# A nanobody against bis(5'-nucleosyl)-tetraphosphatase

The target was the symmetrical bis(5'-nucleosyl)-tetraphosphatase of Alkalispirochaeta.

Target sequence: MSSFADMIPVIERLERELPRFLSPDRYSHTLRVRQVAEALGRRFSLPLLPVGLAALAHDLERDRSHSDLLSCARERGIPLARRDLAHPVLLHGPVAADRLRREYHVVDEAVLQAVRHHTLGHPCFAEPSHQVGQVLFVADFCDPLRASVDGAMQEEILALADLPCMVREVIARTRAIFGELEEPTEQLYARLNGVNGNGA

Starting nanobody, numbered sequentially along the chain: QVQLQESGGGLVQAGGSLRLSCAASGSISRIQSMTWYRQAPGKQREWVATMLDDGETFYASSVEGRFTLSRDNAKNTVYLQMNSLKPEDTAVYYCNLWTDSDDYWGQGTQVTVSS

Co-folded model of the target and the binder:
């Protein structure tokens, strides 16, 4: 089995299908996020197929109704947290990851975790094997047309020396914009700051 | 383009009732969910209740059985009926609305429950 060649047909299928699942604005967002993610992948010498696949798929379920997302999660046994009842839109990541596994036969866990957790992040993104998740998390924030984030802030983030720094800065800026963060986001922040061995 | 206006807050004695309203106006596309949050002085914002597009409702354990969501689709308004109010329910209550593309927040309405 080649390490990433099996992703090519999935990417091609998503390229054909996504315009039917997403509004034009969401589809354009997806393409811009893919561009940012692949630029980061090239910069940090990451395999581009997993990066491109994760970016292309991350909003696959974003335009589904909130009741459909919740029903889907219940039917497929996707764990529901309290925050998902408060904000059902958060289920679009887990539901998309489930669909990638079941319908697109994606087996790469770094891709699945990146998609599953792209909105809030997750402590697993601190692991060396999950740089796809770091890339996608940063790229989604750094969509140049993202309404809640100015371009100068995005440029500052993208100029940082490494992906963990970028992820930390995205989280810090998200807290400044929106206030308190959900637990997985805070756990990721703490893990990337090295709380267990480095208290900066 | 979408505006939310909360109303119905005020001062009430413990054990009393209030009904909050969240009225949406403007260019409203499909409503996906409406959520109430509250924030007491010096505390983190707390989820209270959510209503989905199909009418299903969820409540935080601290309010379940005392608070009830309802809606009037003709007025694009969701109501939070708050019964058996306690001093710990004192907070600014915020409405959050999700549409097809974005979410919106109201300015909040103060609820004060005296002992």
């Amino acid at each position: 089995m080649s390490s990433f060649a099996d992703m090519i047909p999935v990417i091609e299928r998503l390229e054909r299908e996504l315009p039917r699942f997403l509004s034009p604005d969401r589809y354009s967002h997806t393409l811009r996020v893919r561009q940012v993610a692949e630029a980061l992948g090239r910069r940090f010498s990451l395999p581009l197929l997993p990066v491109g696949l994760a970016a292309l798929a991350h909003d696959l379920e974003r335009d589904r109704s909130h009741s459909d997302l919740l029903s889907c999660a219940r039917e497929r046994g996707i764990p529901l947290a309290r925050r998902d009842l408060a904000h059902p839109v958060l289920l679009h990541g887990p539901v998309a990851a489930d669909r990638l596994r079941r319908e697109y036969h994606v087996v790469d866990e770094a891709v699945l975790q990146a998609v599953r957790h792209h909105t809030l992040g997750h402590p697993c993104f601190a692991e060396p094997s999950h740089q796809v998740g770091q890339v996608l998390f940063v790229a989604d924030f750094c969509d140049p047309l993202r309404a809640s984030v100015d371009g100068a802030m995005q440029e500052e983030i993208l100029a940082l020396a490494d992906l963990p720094c970028m992820v930390r800065e995205v989280i810090a800026r998200t807290r400044a914009i929106f206030g308190e963060l959900e637990e997985p986001t805070e756990q990721l922040y703490a893990r990337l700051n090295g709380v267990n061995g480095n208290g900066a | 383009q979408v505006q939310l206006q909360e109303s119905g807050g005020g001062l009430v004695q413990a054990g009393g009732s209030l009904r909050l309203s969240c009225a949406a106006s403007g260019s409203i596309s499909r409503i996906q969910s409406m959520t109430w949050y509250r924030q007491a002085p010096g505390k983190q914002r707390e989820w209270v209740a959510t209503m989905l597009d199909d009418g299903e409702t969820f409540y935080a354990s601290s309010v379940e059985g005392r608070f009830t969501l309802s809606r009037d689709n003709a007025k694009n308004t969701v109501y939070l009926q708050m019964n058996s109010l306690k001093p710990e329910d004192t907070a600014v209550y915020y409405c959050n609305l999700w549409t097809d593309s974005d979410d919106y927040w109201g300015q909040g309405t103060q609820v004060t429950v005296s002992s």

Every structure and binding outcome described here was computed, not measured.

## CDR2 and CDR1 along the target's Ser65–Arg74 stretch

The first variant carried D53E in CDR2, where the nanobody's Asp53 lay against the target's Ser67 and hydrogen-bonded to both its side chain and its backbone. In silico it underperformed the starting design, which remained the incumbent, or best design so far. Glu53 bonded to the target's Ser65 and Ser67 but missed the backbone, and the nanobody's Leu52 lost contact with target Leu70. The extra methylene probably spoiled a short-range fit.

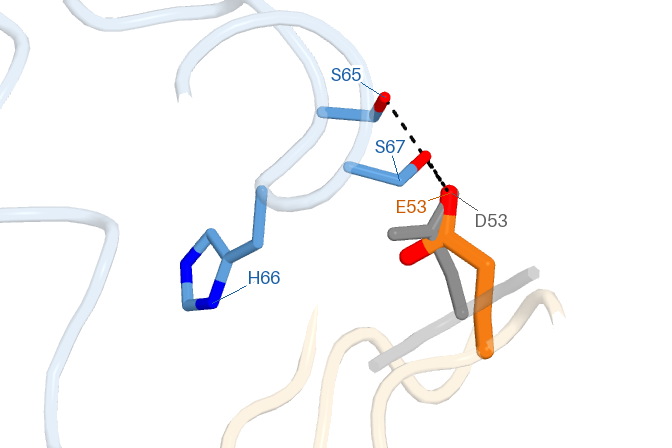
D53E beside target Ser65, His66 and Ser67, with the old side chain gray, the new one orange and target residues blue. Throughout, dashed lines are the polar contacts of just the one model drawn; the text counts only contacts that most of the models share.

D53Q replaced the same Ser67-bound aspartate with a longer, neutral amide. The predicted effect was negative. Gln53 only grazed Ser67, while the nanobody's Ser33 lost its hydrogen bond to target His66 and Leu52 again left Leu70. Length, shared by both replacements, seemed a likelier problem than charge.

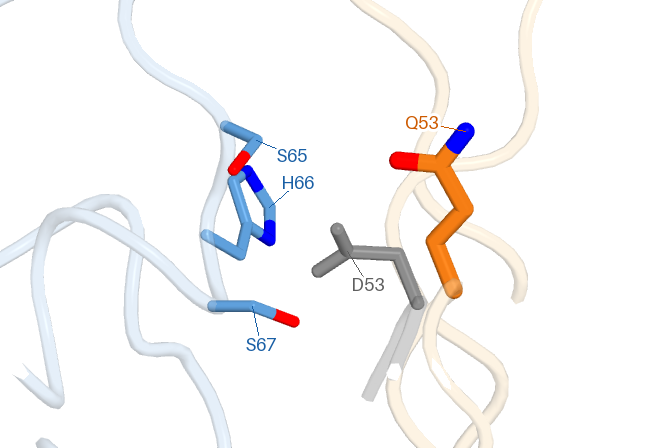
D53Q with target Ser65, His66 and Ser67.

S33K/F58H altered Ser33 in CDR1, which bonded to and rested on target His66, and Phe58 in CDR2, which covered target Leu70, Arg74 and Leu85. This variant underperformed badly in silico. No reliable binding mode emerged. Lysine may have crowded His66, or histidine may have been too polar for the leucines.

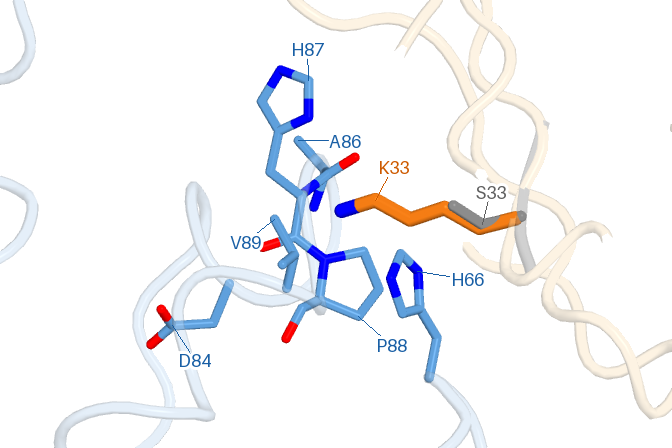
S33K overlaid on the incumbent's pose, with target His66 and Asp84, Ala86, His87, Pro88 and Val89.

E56K reversed the charge of the nanobody's Glu56, which formed a salt bridge with target Arg74. Its predicted effect was negative. Lys56 merely brushed target Ser71, presumably because attraction to the arginine had become repulsion.

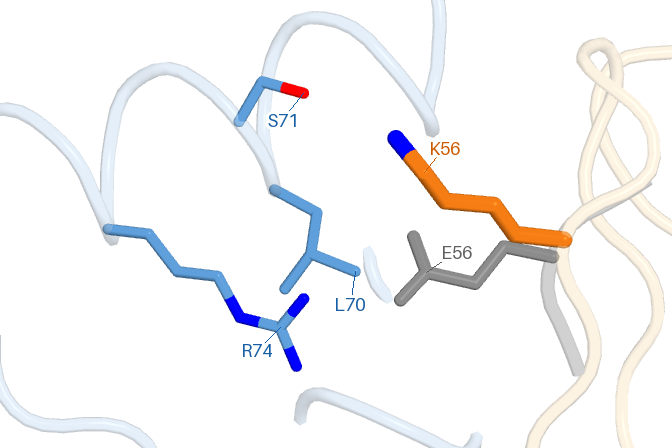
E56K with target Leu70, Ser71 and Arg74.

## CDR3 and its neighbors at the target's Arg62–Ser65 loop and His87

D100F changed a CDR3 aspartate that scarcely reached the target's Arg62 and Asp63. The variant outperformed the starting design in silico and became the incumbent. Phe100 lay against target Asp63, Arg64 and Ser65, and its backbone hydrogen-bonded to Arg62, although Phe58 lost contact with Arg74. The ring probably supplied a broad surface for this loop while removing a negative charge near Asp63.

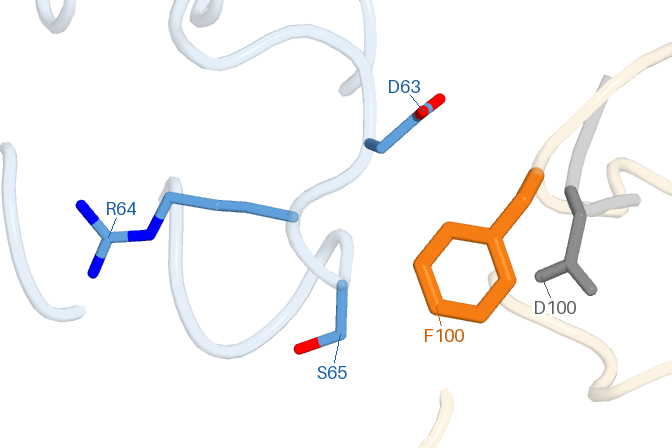
D100F with target Asp63, Arg64 and Ser65.

D54N/W98Q combined changes to Asp54, which rested on target Ser67, and Trp98, which touched target His66 and Val89. The predicted effect was positive, and both mutations were carried forward. Asn54 kept its Ser67 contact. Gln98 lay against the target's His66 and His87 and hydrogen-bonded to His87 and the Ala86 backbone, while the nanobody's Asn96 gained a bond to His87. An amide may have suited these polar partners better than an indole, but neither mutation was tested alone.

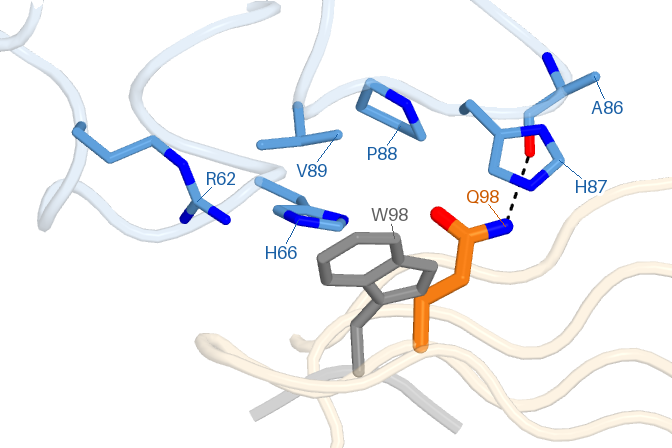
W98Q with target Arg62, His66, Ala86, His87, Pro88 and Val89.

In D53Y/F100S, the mutated residues were Asp53, with its bonds to target Ser67, and Phe100, which engaged target Arg62, Asp63 and Ser65. The predicted effect was strongly negative. The complex had no dependable geometry, and either added bulk at 53 or lost surface at 100 could have been responsible.

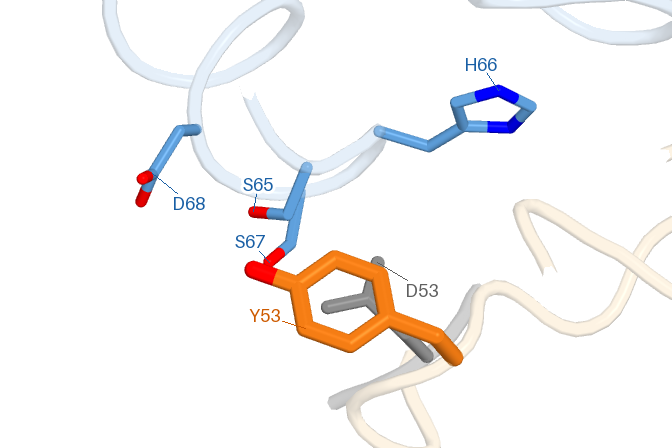
D53Y superimposed on the incumbent's pose, with target Ser65, His66, Ser67 and Asp68.

D103E lengthened a CDR3 aspartate that barely reached target His87. It underperformed the incumbent in silico. Glu103 formed a hydrogen bond to His87, but Asn96 lost its own, so the variant may simply have exchanged partners. These contacts did not fully explain the decline.

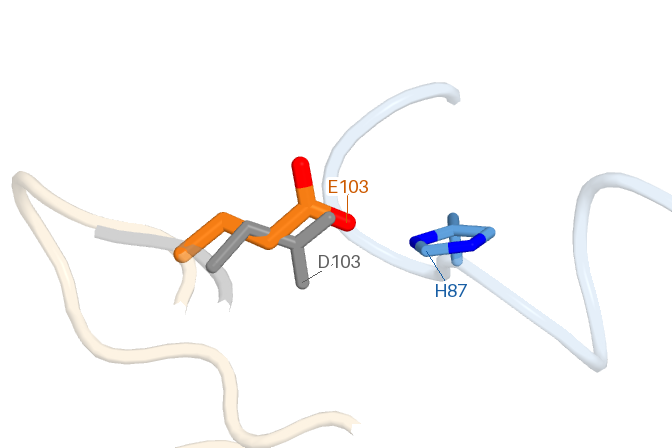
D103E beside target His87.

T35L/D103S changed Thr35 in CDR1, which hydrogen-bonded to the target's Ala86 backbone, along with Asp103 at the edge of His87. In silico, the pair underperformed by a wide margin. Leu35 pressed on Ala86, and Ser103 made no persistent contact. Gln98 lost its Ala86 bond and its packing on His87, and Asn96 its His87 bond. Leucine may have crowded Gln98, though the serine could also have contributed.

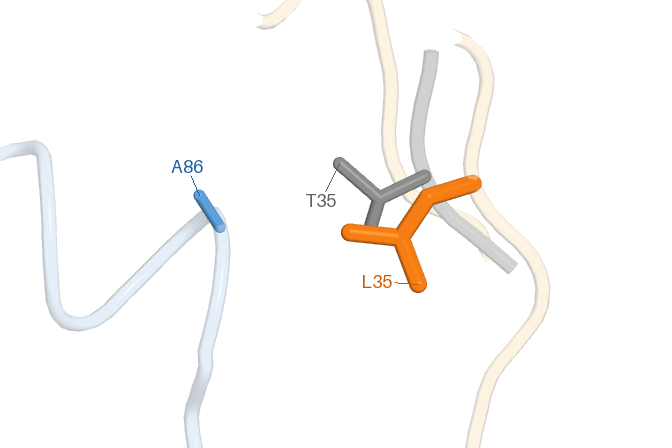
T35L beside target Ala86.

D103Y placed an aromatic ring where Asp103 had lightly touched target His87. The predicted effect was sharply negative. No credible pose was obtained, suggesting that this position tolerated bulk poorly or needed its aspartate for reasons beyond direct contact.

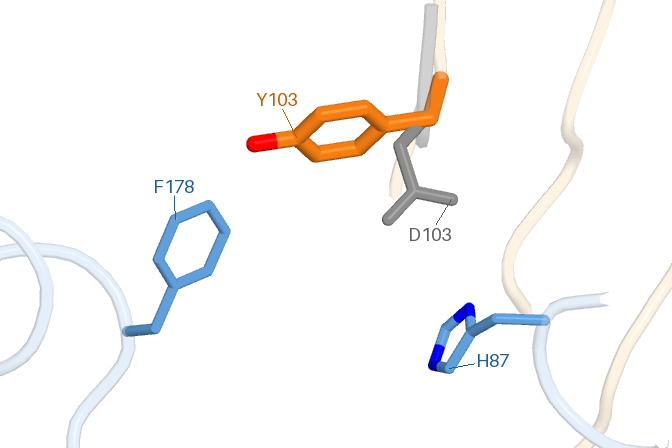
D103Y laid onto the incumbent's pose, with target His87 and Phe178.

## Contacts around the target's Leu85–Pro88 segment and its flanks

D53P/F58L replaced the Ser67-bonded Asp53 and Phe58, which in the incumbent lay on target Leu70, Arg74 and Leu85. The variant underperformed severely in silico. Its placement on the target was uncertain. Proline could not reproduce the aspartate's hydrogen bonds and leucine offered less surface than phenylalanine, so either might have mattered.

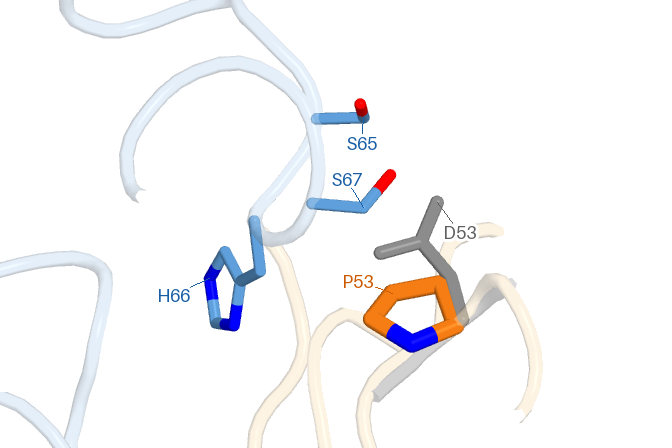
D53P overlaid on the incumbent's pose, with target Ser65, His66 and Ser67.

Q98Y returned an aromatic residue to the position where Gln98 touched target His66 and bonded to Ala86 and His87. A large negative effect was predicted. Tyr98 bonded to target Arg62 and lay against His66 and Val89, much as tryptophan had, while the Gln98 and Asn96 hydrogen bonds disappeared. A ring apparently could not substitute for the amide beside Ala86 and His87.

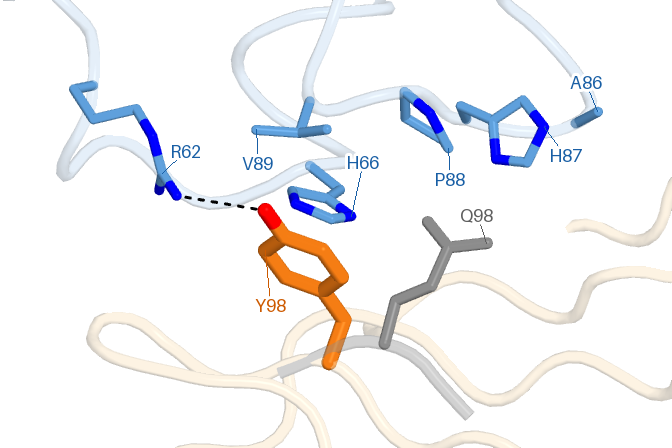
Q98Y with target Arg62, His66, Ala86, His87, Pro88 and Val89.

F100W/D103E enlarged both Phe100, on the target's Arg62–Ser65 loop, and Asp103, near target His87. It greatly underperformed the incumbent in silico. Trp100 kept the backbone bond to Arg62 and touched Asp63 and Arg64 but not Ser65. Glu103 only skimmed His87, and Asn96 lost its bond there. Because D103E alone had cost less, tryptophan probably added to the penalty.

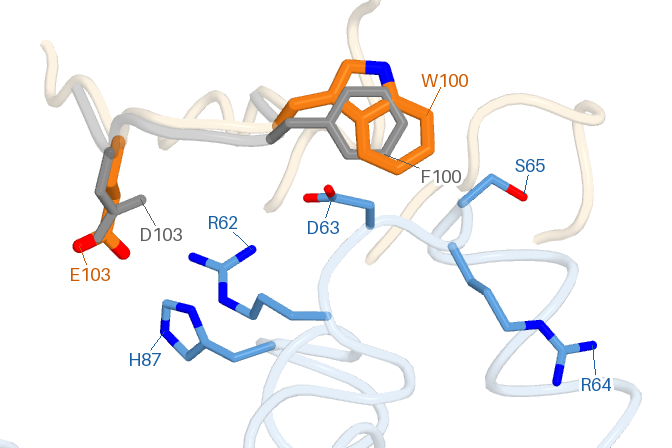
F100W/D103E with target Arg62, Asp63, Arg64, Ser65 and His87.

T35V exchanged the hydroxyl of Thr35, hydrogen-bonded to the target's Ala86 backbone, for a methyl group. The predicted effect was positive, making this variant the incumbent. Val35 hardly touched Ala86. The nanobody also lost the Asn96 bond to His87, the packing of Tyr37 on His87 and that of Gln44 on target Glu180. The contacts therefore did not explain the gain, although valine may have been easier to bury than threonine without adding leucine's bulk.

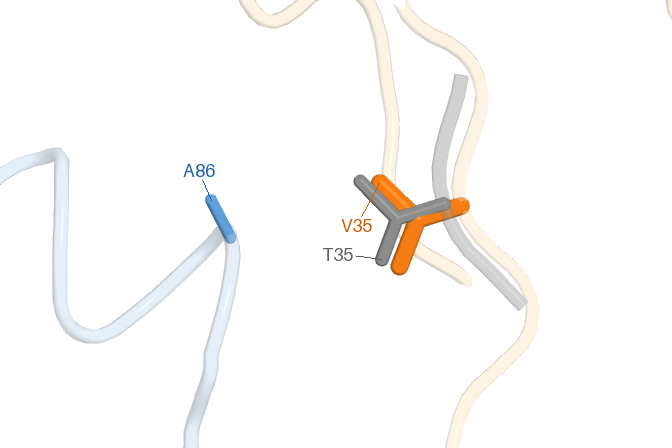
T35V beside target Ala86.

T50R altered the CDR2 threonine that hydrogen-bonded to the backbone of target Leu85. Here the predicted effect was strongly negative. The modelling settled on no trustworthy arrangement, probably because a long, charged side chain could not fit where a small hydroxyl had met the backbone.

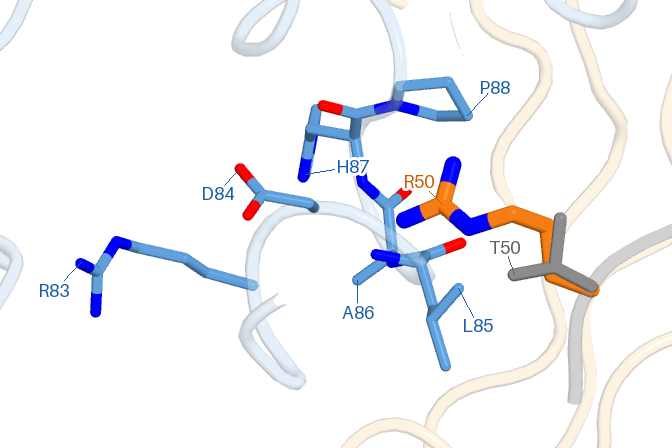
T50R superimposed on the incumbent's pose, with the target's residues from Arg83 through Pro88.

S33N/L52Y enlarged Ser33, bonded to target His66, and Leu52, which nestled against target Ser67, Leu70 and Pro88. This variant underperformed heavily in silico. It yielded no convincing complex. Crowding at either position was plausible, but the two could not be separated.

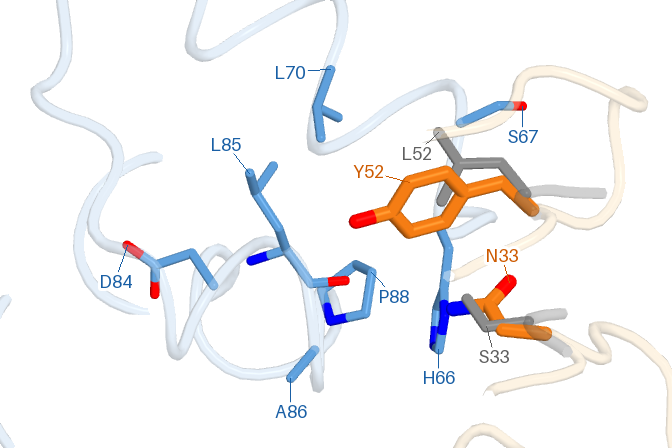
S33N/L52Y overlaid on the incumbent's pose, with target His66, Ser67, Leu70, Asp84, Leu85, Ala86 and Pro88.

## The whole interface

The best design carried T35V/D54N/W98Q/D100F. It far outperformed the starting nanobody in silico, and its interface was predicted with confidence.

Final sequence: QVQLQESGGGLVQAGGSLRLSCAASGSISRIQSMVWYRQAPGKQREWVATMLDNGETFYASSVEGRFTLSRDNAKNTVYLQMNSLKPEDTAVYYCNLQTFSDDYWGQGTQVTVSS

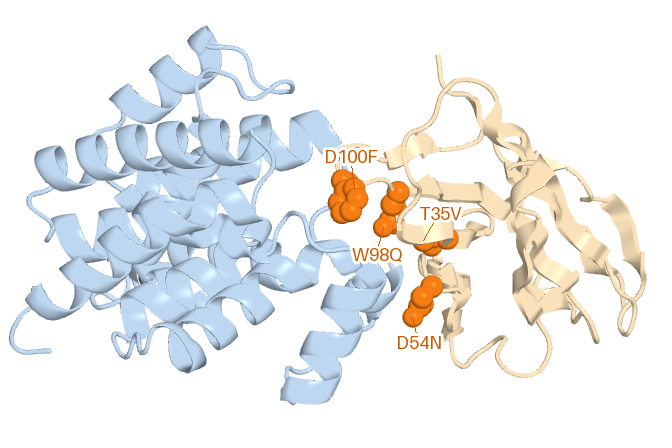
The final complex, with the target pale blue, the nanobody pale orange and the side chains that differ from the start as orange spheres.

The predictions favored short polar side chains where the nanobody met the target's backbone: Asp53 at Ser67 and Thr50 at Leu85. They also favored an acidic Glu56 opposite target Arg74, the Gln98 amide beside Ala86 and His87, the Phe100 ring on the Arg62–Ser65 loop, and a compact, nonpolar Val35. Asp103 was preferred despite its slight contact.

The nanobody's Ser33 at His66, Leu52 against Leu70 and Pro88, and Phe58 over Leu70 and Leu85 also carried the modelled interface, although they were mutated only in pairs, as was position 54. Gln32 at His66, Tyr37 at His87 and Trp47 on Arg82, Leu85 and Ala86 kept contacts throughout the accepted designs but were never varied.

The predictions argued against longer side chains at 50, 53 and 103, a positive charge at 56 and an aromatic ring at 98. A new hydrogen bond alone did not ensure better predicted binding, and fit to the neighboring residues appeared to matter more.